The target is a DUF1007 family protein from a Spirochaetales bacterium.

Target sequence: MLAFLLLAFVAQVAWAHPHIWISSKAEVVVKHGTVEGFWATWTFDEMFSTVVTAFPHGADGRFSPQTIHAIRTQDFDNLGNYHYFCWVYWNGARLFPTSVSHFETWLVAGGSKAVYRFFVPIHRRIHPGDELTLAMYDDSYYTQILWAKHQPLTGADGAVVRFRPNPGRAYYGGFVIPVEAHLIWEKAP

Starting minibinder: MIPDDDMADILKALMKKAAKRGLGPLTNQEFKKLKESEEFQDMTLEDVDNMSDEALAELFARIRR

In silico complex, binder last:
């Protein structure tokens, strides 16, 4: 199947529907006073999801391990060139994840929507006052990513969490402002 | 519905006009609301060019609610 389906397919549909749409969630993993990383979960719109539903799957919306590997290598791994649309800052300094792990995918909503889930490593020991900032966006605006309405961020034990627009990081010609999740640990957990 | 090649030109024109009036930029959620608004779906480049400052400000105020 096409190795570049994600990017190529959206171009072919552009005049009937806008770009790819993702509802995103993050689950932050804190263990032994360390931010290990976060799980990103992307739920795609039904139009783009047809790219994923074209792969063989069971009636329960599950793929074989071989099919998950094919989806990963053909559609997902190329996103490494864009840091998987993950904008990660530790105390204001940008981190550049070199890889992500545990890629999983399945279908939900009666098989009409595809979900991707993957782990983004951070590995930072928490000291009082430390801040993690997360945003998910494609700065070309070809893929639109919004925080999910329900529980967009979980697992941030010990942090005060705030969602804030950041005009200083406007993208897409300066027209669009990302909404960032800011996690601040006032005490070491 | 706006064809995609016209949509990008219309968005750029609208956002440039809004920026000159101190109304932009928008958050990604607000930008989605703009693209999905009834006003935008039928908008042409001529509509953007002719849009009054009051109409533009009202549109952006609705989106930001």
């Amino acid at each position: 199947m096409l190795a570049f389906l994600l990017l190529a397919f959206v171009a072919q549909v552009a005049w009937a529907h806008p770009h790819i749409w993702i509802s995103s969630k993050a689950e932050v993993v804190v263990k032994h006073g360390t931010v290990e990383g976060f799980w990103a979960t992307w739920t795609f719109d039904e139009m783009f999801s047809t790219v994923v539903t074209a792969f063989p799957h069971g009636a329960d919306g599950r793929f074989s391990p071989q099919t998950i590997h094919a989806i990963r290598t053909q559609d997902f791994d190329n996103l490494g060139n864009y840091h998987y649309f993950c904008w990660v800052y530790w105390n204001g300094a940008r981190l550049f994840p070199t890889s992500v792990s545990h890629f999983e995918t399945w279908l939900v909503a009666g098989g009409s929507k595809a979900v991707y889930r993957f782990f983004v490593p951070i590995h930072r020991r928490i000291h009082p006052g430390d801040e993690l900032t997360l945003a998910m966006y494609d700065d070309s605006y070809y893929t639109q990513i919004l925080w999910a309405k329900h529980q967009p961020l979980t697992g941030a034990d010990g942090a005060v969490v705030r969602f804030r627009p950041n005009p200083g990081r406007a993208y897409y010609g300066g027209f669009v402002i990302p909404v960032e999740a800011h996690l601040i640990w006032e005490k070491a957990p | 519905m706006i064809p995609d090649d016209d949509m990008a030109d219309i968005l750029k024109a609208l956002m440039k006009k809004a920026a000159k009036r101190g109304l932009g930029p928008l958050t990604n959620q607000e930008f989605k609301k703009l693209k999905e608004s009834e006003e935008f779906q039928d908008m042409t480049l001529e509509d953007v060019d002719n849009m009054s400052d009051e109409a533009l400000a009202e549109l952006f105020a609705r989106i930001r609610r």

All structures and binding effects here are computed predictions, with no experimental measurement behind them.

Does the binder's Pro25→Gly candidate outperform the starting design at binding?

Prediction: Yes, it outperforms. The starting design has no reliable placement on the target, whereas this candidate docks with Gly25, in a loop, grazing the target's Gly174, Phe175 and Ile177. Such light contact explains little, though glycine's flexibility may help the loop settle. The substitution is kept.

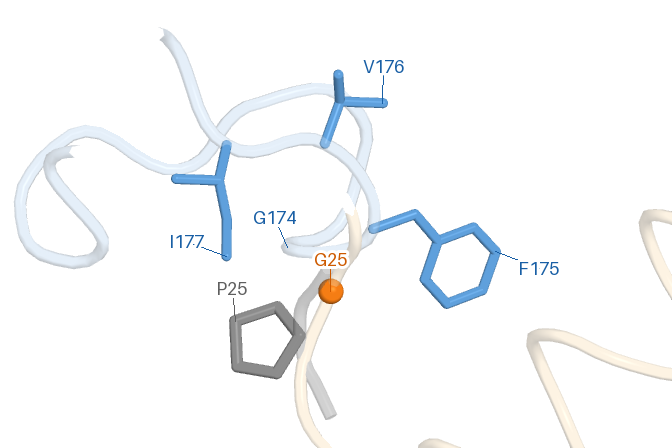
Pro25→Gly, with the old side chain gray, the new residue orange and the target's Gly174, Phe175, Val176 and Ile177 blue. These views use one predicted model apiece and draw its polar contacts as dashes; only those that persist from model to model count as bonds in the text.

Which direction does binding move with Lys16→Leu/Leu26→Phe?

Prediction: Sharply downward, and the candidate no longer docks convincingly. In the best design so far, Lys16 of the first helix rests against the target's Phe175, while loop residue Leu26 pairs its backbone with those of the target's Phe175 and Ile177. Either substitution could disturb this patch.

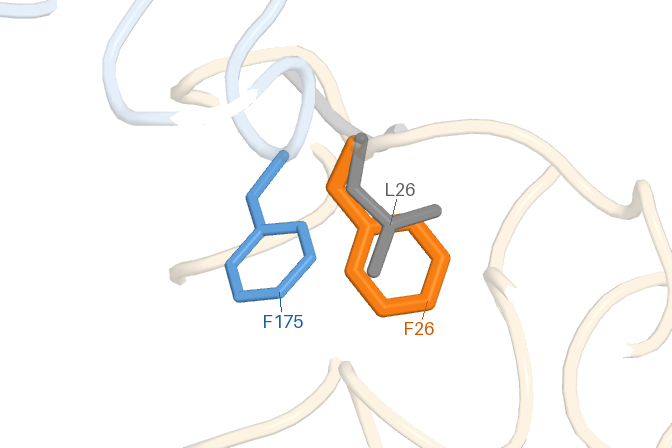
Leu26→Phe beside the target's Phe175, overlaid on the earlier design's pose.

Would Asp4→Asn/Thr27→Lys/Asn28→Asp bind the target weaker than the best design so far, or stronger?

Prediction: Much weaker, most likely, with no dependable placement. Binder Asp4 only brushes the target, but Thr27 lies against the target's Pro165, Ile177 and Val179, and Asn28 hydrogen-bonds to its Gln144, Tyr171 and Ile145 backbone. Lysine may suit that nonpolar patch poorly, and aspartate lacks asparagine's hydrogen-bond donor.

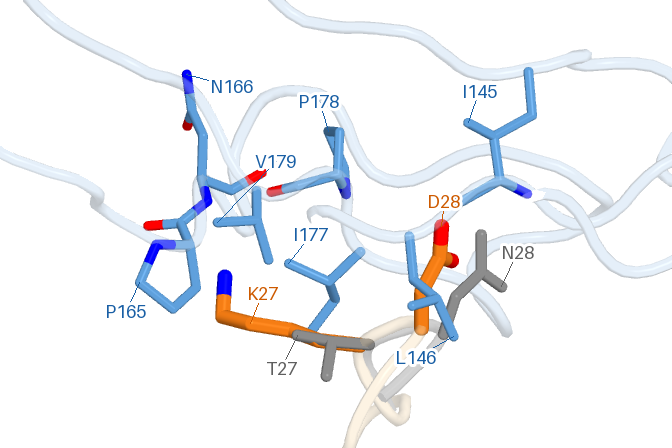
Asn28→Asp and Thr27→Lys overlaid on the earlier pose, near the target's Ile145, Pro165, Ile177 and Val179.

Should Met15→Leu/Phe31→Met/Arg65→Gln go into the affinity-maturation round?

Prediction: Yes; it seems to boost binding, so all three are kept. Binder Leu15 preserves methionine's contact with the target's Phe175, and position 65 makes no lasting contact either way. In the second helix, position 31 trades the target's Phe175 and Val176 for Tyr141, whose ring may suit a flexible methionine. The gain comes although binder Asn28 loses its hydrogen bond to the target's Gln144.

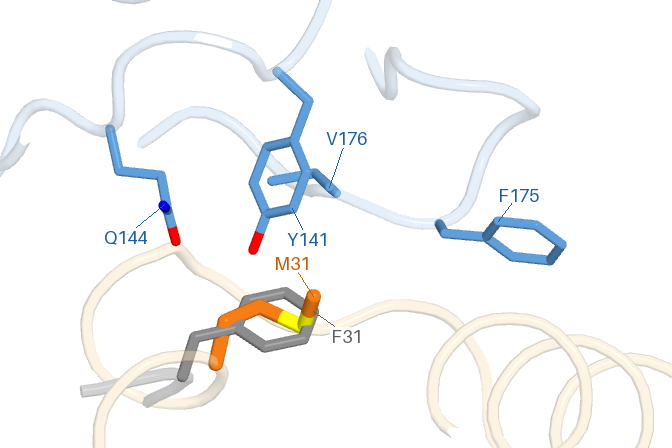
Phe31→Met among the target's Tyr141, Gln144, Phe175 and Val176.

Does Gly25→Pro/Asn28→Gln enhance binding to the target?

Prediction: Yes, it enhances binding, and both are carried forward. The restored Pro25 sits against the target's Phe175 and Ile177, which glycine only grazed. Like asparagine, Gln28 hydrogen-bonds to the target's Tyr171, but it exchanges Ile145 and Leu146 for packing against Tyr171 and Pro178 and hydrogen bonds to the Ile177 and Val179 backbones. Its longer reach may be what helps. Since removing this proline helped earlier, its value seems to depend on the surrounding sequence.

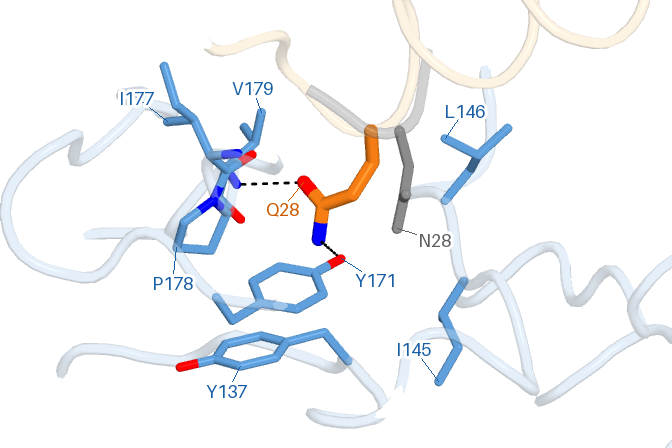
Asn28→Gln among the target's Ile145, Tyr171, Ile177, Pro178 and Val179.

Does the Leu26→Phe candidate outperform the best design so far?

Prediction: No, it underperforms. Both residues make the same backbone hydrogen bonds to the target's Phe175 and Ile177, so the contacts leave the drop unexplained. The larger ring may fit the binder's own fold less well.

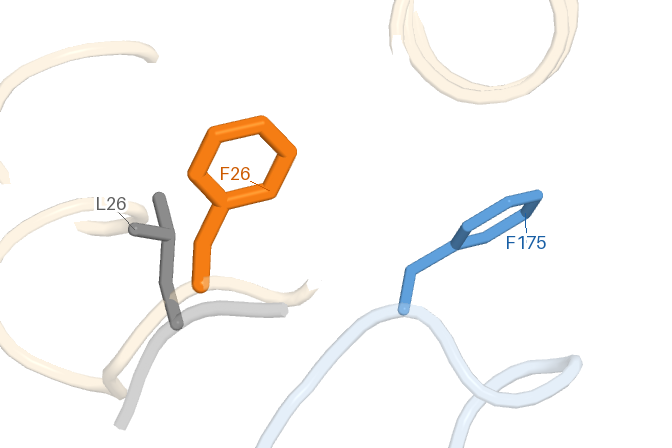
Leu26→Phe next to the target's Phe175.

Which way does binding move with Gln28→Val/Gln29→Phe/Lys35→Ile?

Prediction: Steeply downward, leaving no credible docked structure. Three polar residues of the second helix become hydrophobic. Their side chains cannot replace the hydrogen bonds from Gln28 to the target's Tyr171 and Val179, or from Lys35 to its Gln144, which probably matters more than Gln29's faint contact with the target's Leu146.

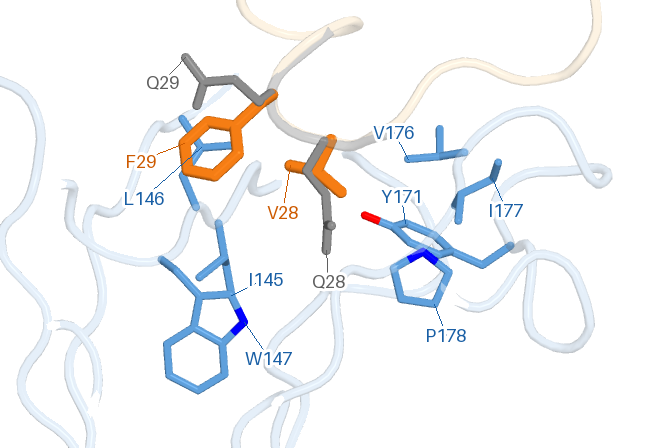
Gln28→Val and Gln29→Phe overlaid on the earlier pose, near the target's Leu146, Tyr171 and Pro178.

Would Leu15→Val/Pro25→Asp bind more weakly or more strongly?

Prediction: Far more weakly, most likely, and its placement becomes uncertain. Binder Leu15 and Pro25 both lean on the target's Phe175, with Pro25 also meeting Ile177. Valine is shorter and less favorable in a helix, while aspartate brings charge to a greasy surface, so either could be responsible.

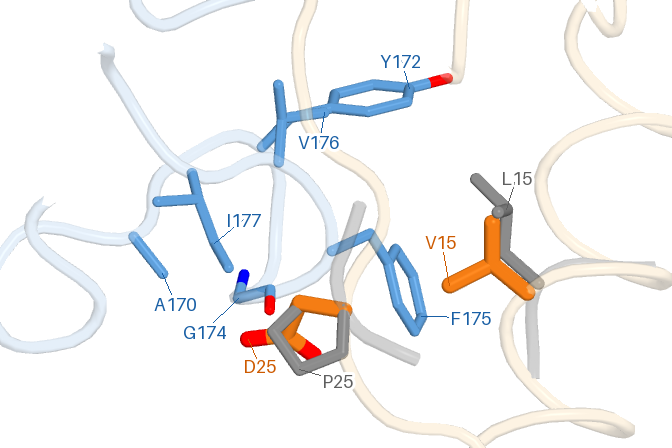
Pro25→Asp and Leu15→Val overlaid on the earlier pose, near the target's Tyr172, Phe175 and Ile177.

Should Lys12→Arg/Lys16→Arg/Leu26→Ile go forward into affinity maturation?

Prediction: No; it seems to undermine binding severely. Binder Arg12 adds a hydrogen bond to the target's Tyr172, where lysine only packed, and Ile26 retains the backbone pairing. However, Arg16 has just a glancing contact with the target's Phe175, and binder Met31 loses the target's Val176. These modest shifts do not fully explain so large a fall.

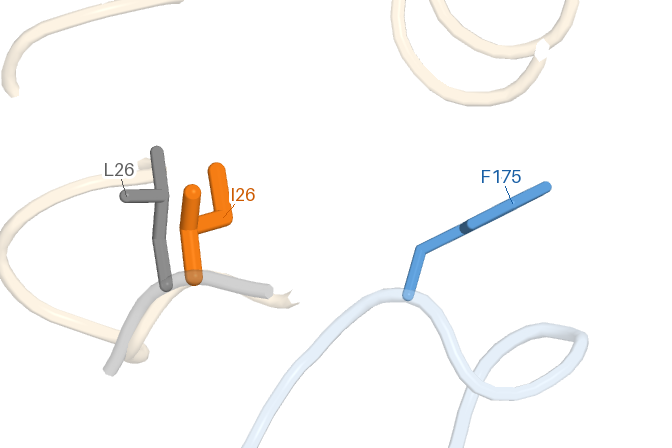
Leu26→Ile beside the target's Phe175.

Does Asp6→Glu/Gln28→Gly/Gln29→Tyr enhance binding?

Prediction: No, it reduces binding. Position 6 loses a faint contact with the target's Trp15, and Tyr29 skims the target's Leu146 as glutamine did. The likeliest cause is Gly28, which gives up glutamine's hydrogen bonds to the target's Tyr171, Ile177 and Val179, along with its packing against Tyr171 and Pro178.

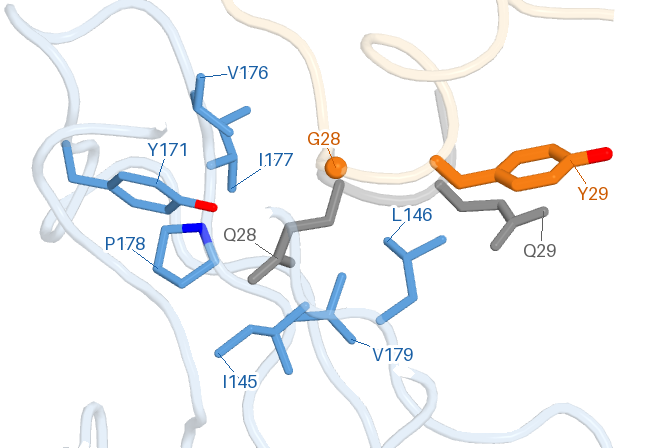
Gln28→Gly and Gln29→Tyr near the target's Leu146, Tyr171, Ile177 and Val179.

Does Leu11→Tyr/Lys12→Met/Thr27→Ile outperform the best design so far?

Prediction: No, it underperforms badly and finds no reliable pose. Before the change, binder Leu11 lies against the target's Tyr141 and Lys12 against its Tyr172, while Thr27 brushes its Pro165, Val176 and Ile177. Extra bulk at 11 or 27 could crowd the interface, but no substitution can be singled out.

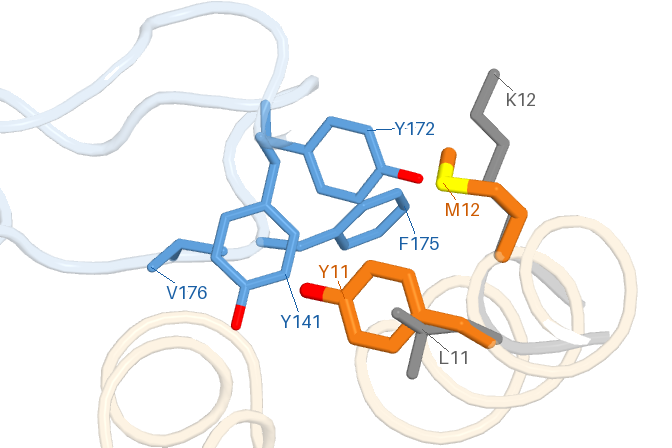
Leu11→Tyr and Lys12→Met overlaid on the earlier pose, near the target's Tyr141, Tyr172 and Phe175.

In which direction does Leu11→Val/Leu26→Val/Lys35→Glu move binding?

Prediction: Downward. Binder Glu35 replaces lysine's hydrogen bond to the target's Gln144 with bonds to His19 and Tyr141, and also meets Trp21. Yet Val11 scarcely reaches the target's Tyr141, where leucine packed. Val26 keeps the backbone pairing, so the cost may lie in the smaller side chains at 11 and 26.

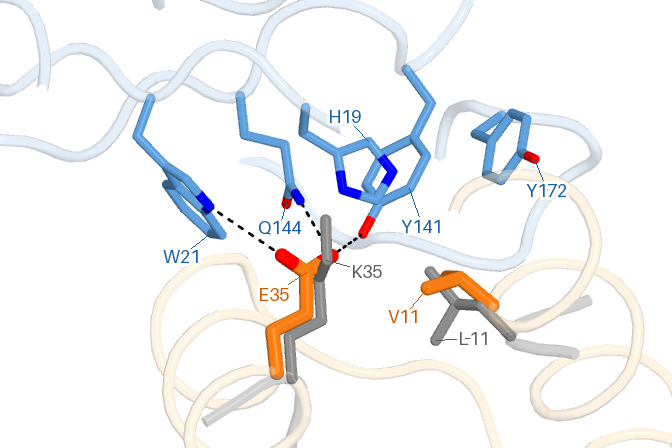
Lys35→Glu and Leu11→Val near the target's His19, Trp21, Tyr141 and Gln144.

Would Lys32→Gln/Lys35→His/Ile63→Val bind weaker than the best design so far, or stronger?

Prediction: Stronger, most likely, and all three are retained. Binder Gln32 hydrogen-bonds to the target's Trp21, where lysine only packed, and stays against Leu146. His35 leaves the target's Gln144 to rest on Pro18 and hydrogen-bond to Tyr141. Position 63 stays off the interface. Meanwhile, binder Gln28 swaps its bond to the target's Tyr171 for bonds to Gln144 and the Met136 backbone. Side chains that both pack and hydrogen-bond may suit this aromatic patch.

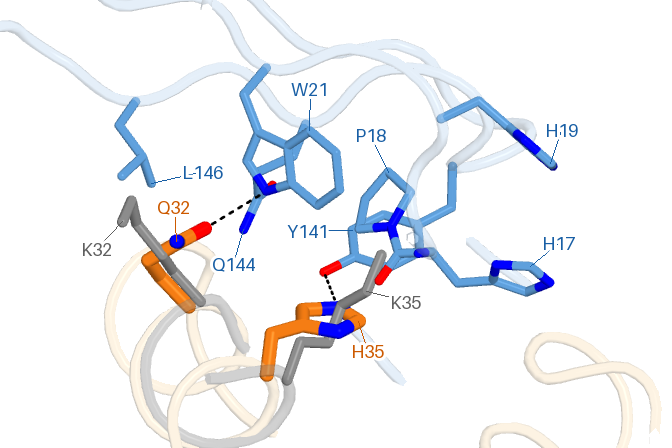
Lys35→His and Lys32→Gln near the target's Pro18, Trp21, Tyr141 and Leu146.

Should Ala8→Arg/Leu15→Pro/Leu26→Phe join the affinity-maturation round?

Prediction: No; it seems to undermine binding greatly, and the binder shifts on the target. Arg8 loses alanine's packing and backbone hydrogen bond with the target's His17. Pro15 still meets the target's Phe175, but proline may distort the first helix. Phe26 keeps its backbone bonds, though it was already unfavorable alone.

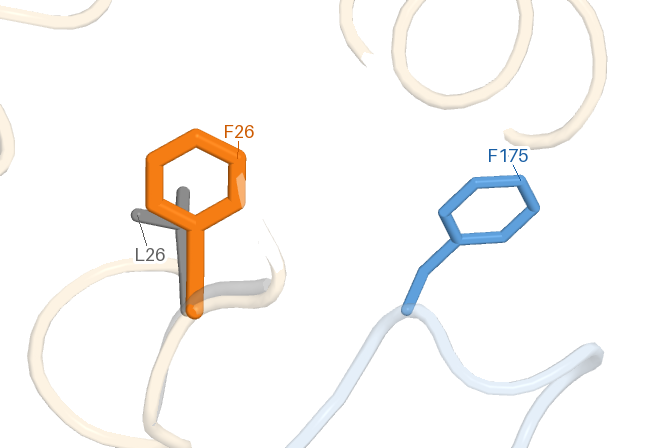
Leu26→Phe alongside the target's Phe175.

Does Ala8→Pro/Gln29→Ser/Met31→Asn enhance the binder's hold on the target?

Prediction: No, it reduces binding markedly. Binder Pro8 loses the target's His17, Ser29 hardly reaches the target's Leu146, and Asn31 only skims the target's Tyr141 and Val176, where methionine packed. New hydrogen bonds from binder Asp9 to the target's His17 and Tyr172 apparently cannot offset the lost packing.

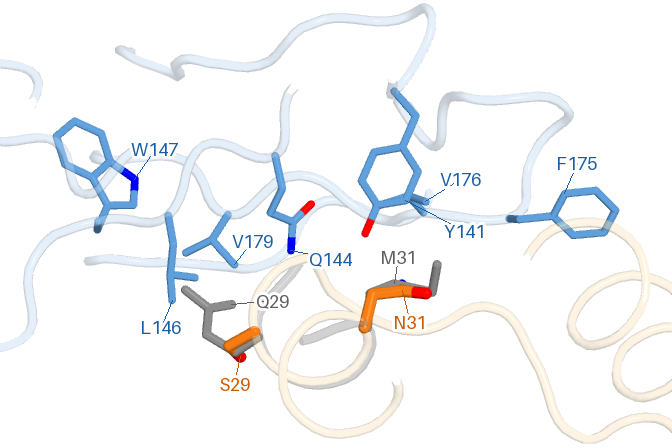
Met31→Asn and Gln29→Ser near the target's Tyr141, Leu146 and Val176.

Does the Ile2→Lys candidate outperform the best design so far?

Prediction: No, they perform alike. Position 2 lies in the binder's N-terminal tail, where neither side chain makes a lasting contact with the target. Isoleucine stays.

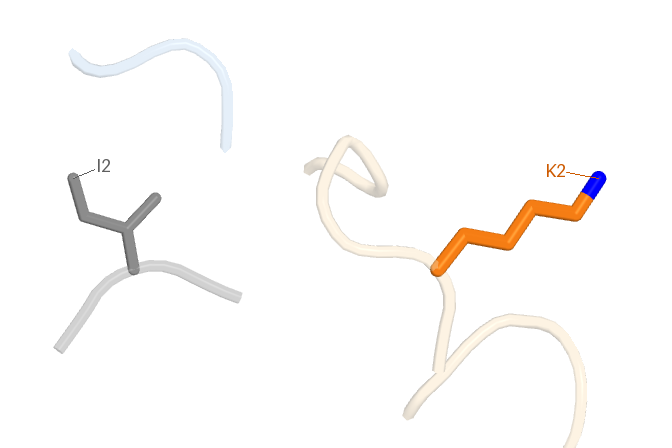
Ile2→Lys, with the old binder overlaid on the new pose and no target residue close enough to draw.

Which direction does binding move with Ile2→Arg?

Prediction: Nowhere; it stays roughly flat. Arginine also forms no persistent contact, so its positive charge seems to have no partner on the target. Isoleucine again remains.

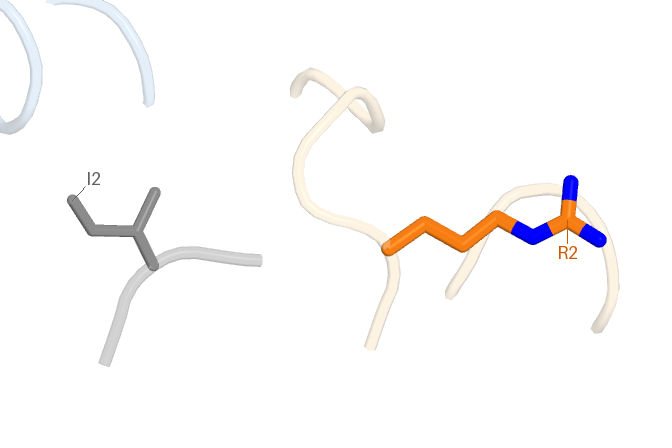
Ile2→Arg, with the old binder overlaid on the new pose and no target residue nearby.

Would Met7→Pro/Lys12→Met/Gln41→Lys bind more weakly or more strongly?

Prediction: More strongly, most likely, and all three are kept. Position 7 moves from the target's His17 to Trp15, and at the start of the helix proline is probably easy to accommodate. Binder Met12 retains lysine's contact with the target's Tyr172 and adds Phe175, plausibly because an uncharged chain suits these rings. Position 41 remains off the interface. Met12 also appeared in a candidate that failed to dock, so that failure may reflect its companions or the earlier background.

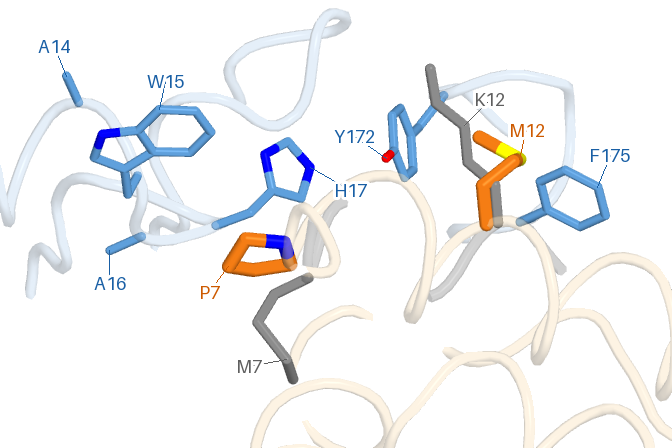
Lys12→Met and Met7→Pro near the target's Trp15, His17, Tyr172 and Phe175.

This candidate is the best overall, with a confidently modelled interface and far better predicted binding than the start.

Final sequence: MIPDDDPADILMALLKKAAKRGLGPLTQQEMQKLHESEEFKDMTLEDVDNMSDEALAELFARVRQ

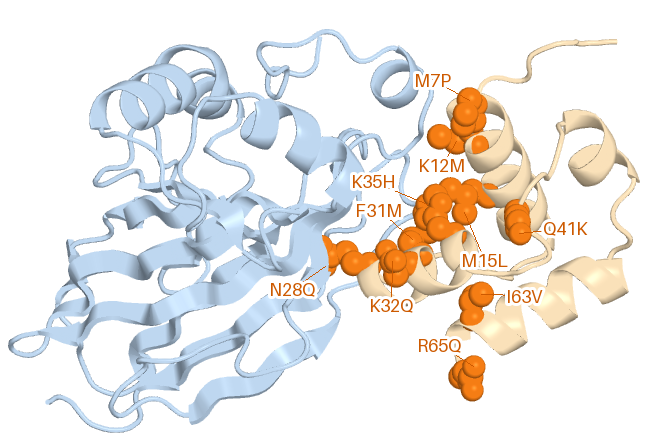
The final complex, with the target pale blue, the binder pale orange and side chains that differ from the start as orange spheres.

The predictions favor a binder that surrounds the target's Phe175 with nonpolar surface, supplied by Met12, Leu15, Ala19, Pro25 and the stem of Lys16, with Met12 and Leu15 also covering the target's Tyr172. Binder Leu26 pairs its backbone with the target's Phe175 and Ile177, and Thr27 rests against the target's Ile177 and Val179. Position 28 favors a long, neutral amide: glutamine reaches the target's backbone at Met136, Ile145 and Val179.

Around the target's Tyr141, the favored residues are hydrophobic Leu11 and Met31, together with His35, which both packs and hydrogen-bonds. Polar Gln29 and Gln32 cover the target's Leu146, with Gln32 also meeting Trp21, while compact Pro7 and Ala8 sit against the target's Trp15 and His17.

The predictions argue against replacing Leu26 with an aromatic or β-branched residue, removing the amide at 28, putting charge at 25 or 27, shortening the side chains at 11, 15 or 31, and placing proline at 8 or 15. Apart from Leu26→Phe, these warnings rest on combined substitutions and remain inferences. Extra hydrogen bonds do not assure better predicted binding when packing is lost, and a positive charge at position 2 appears to add nothing.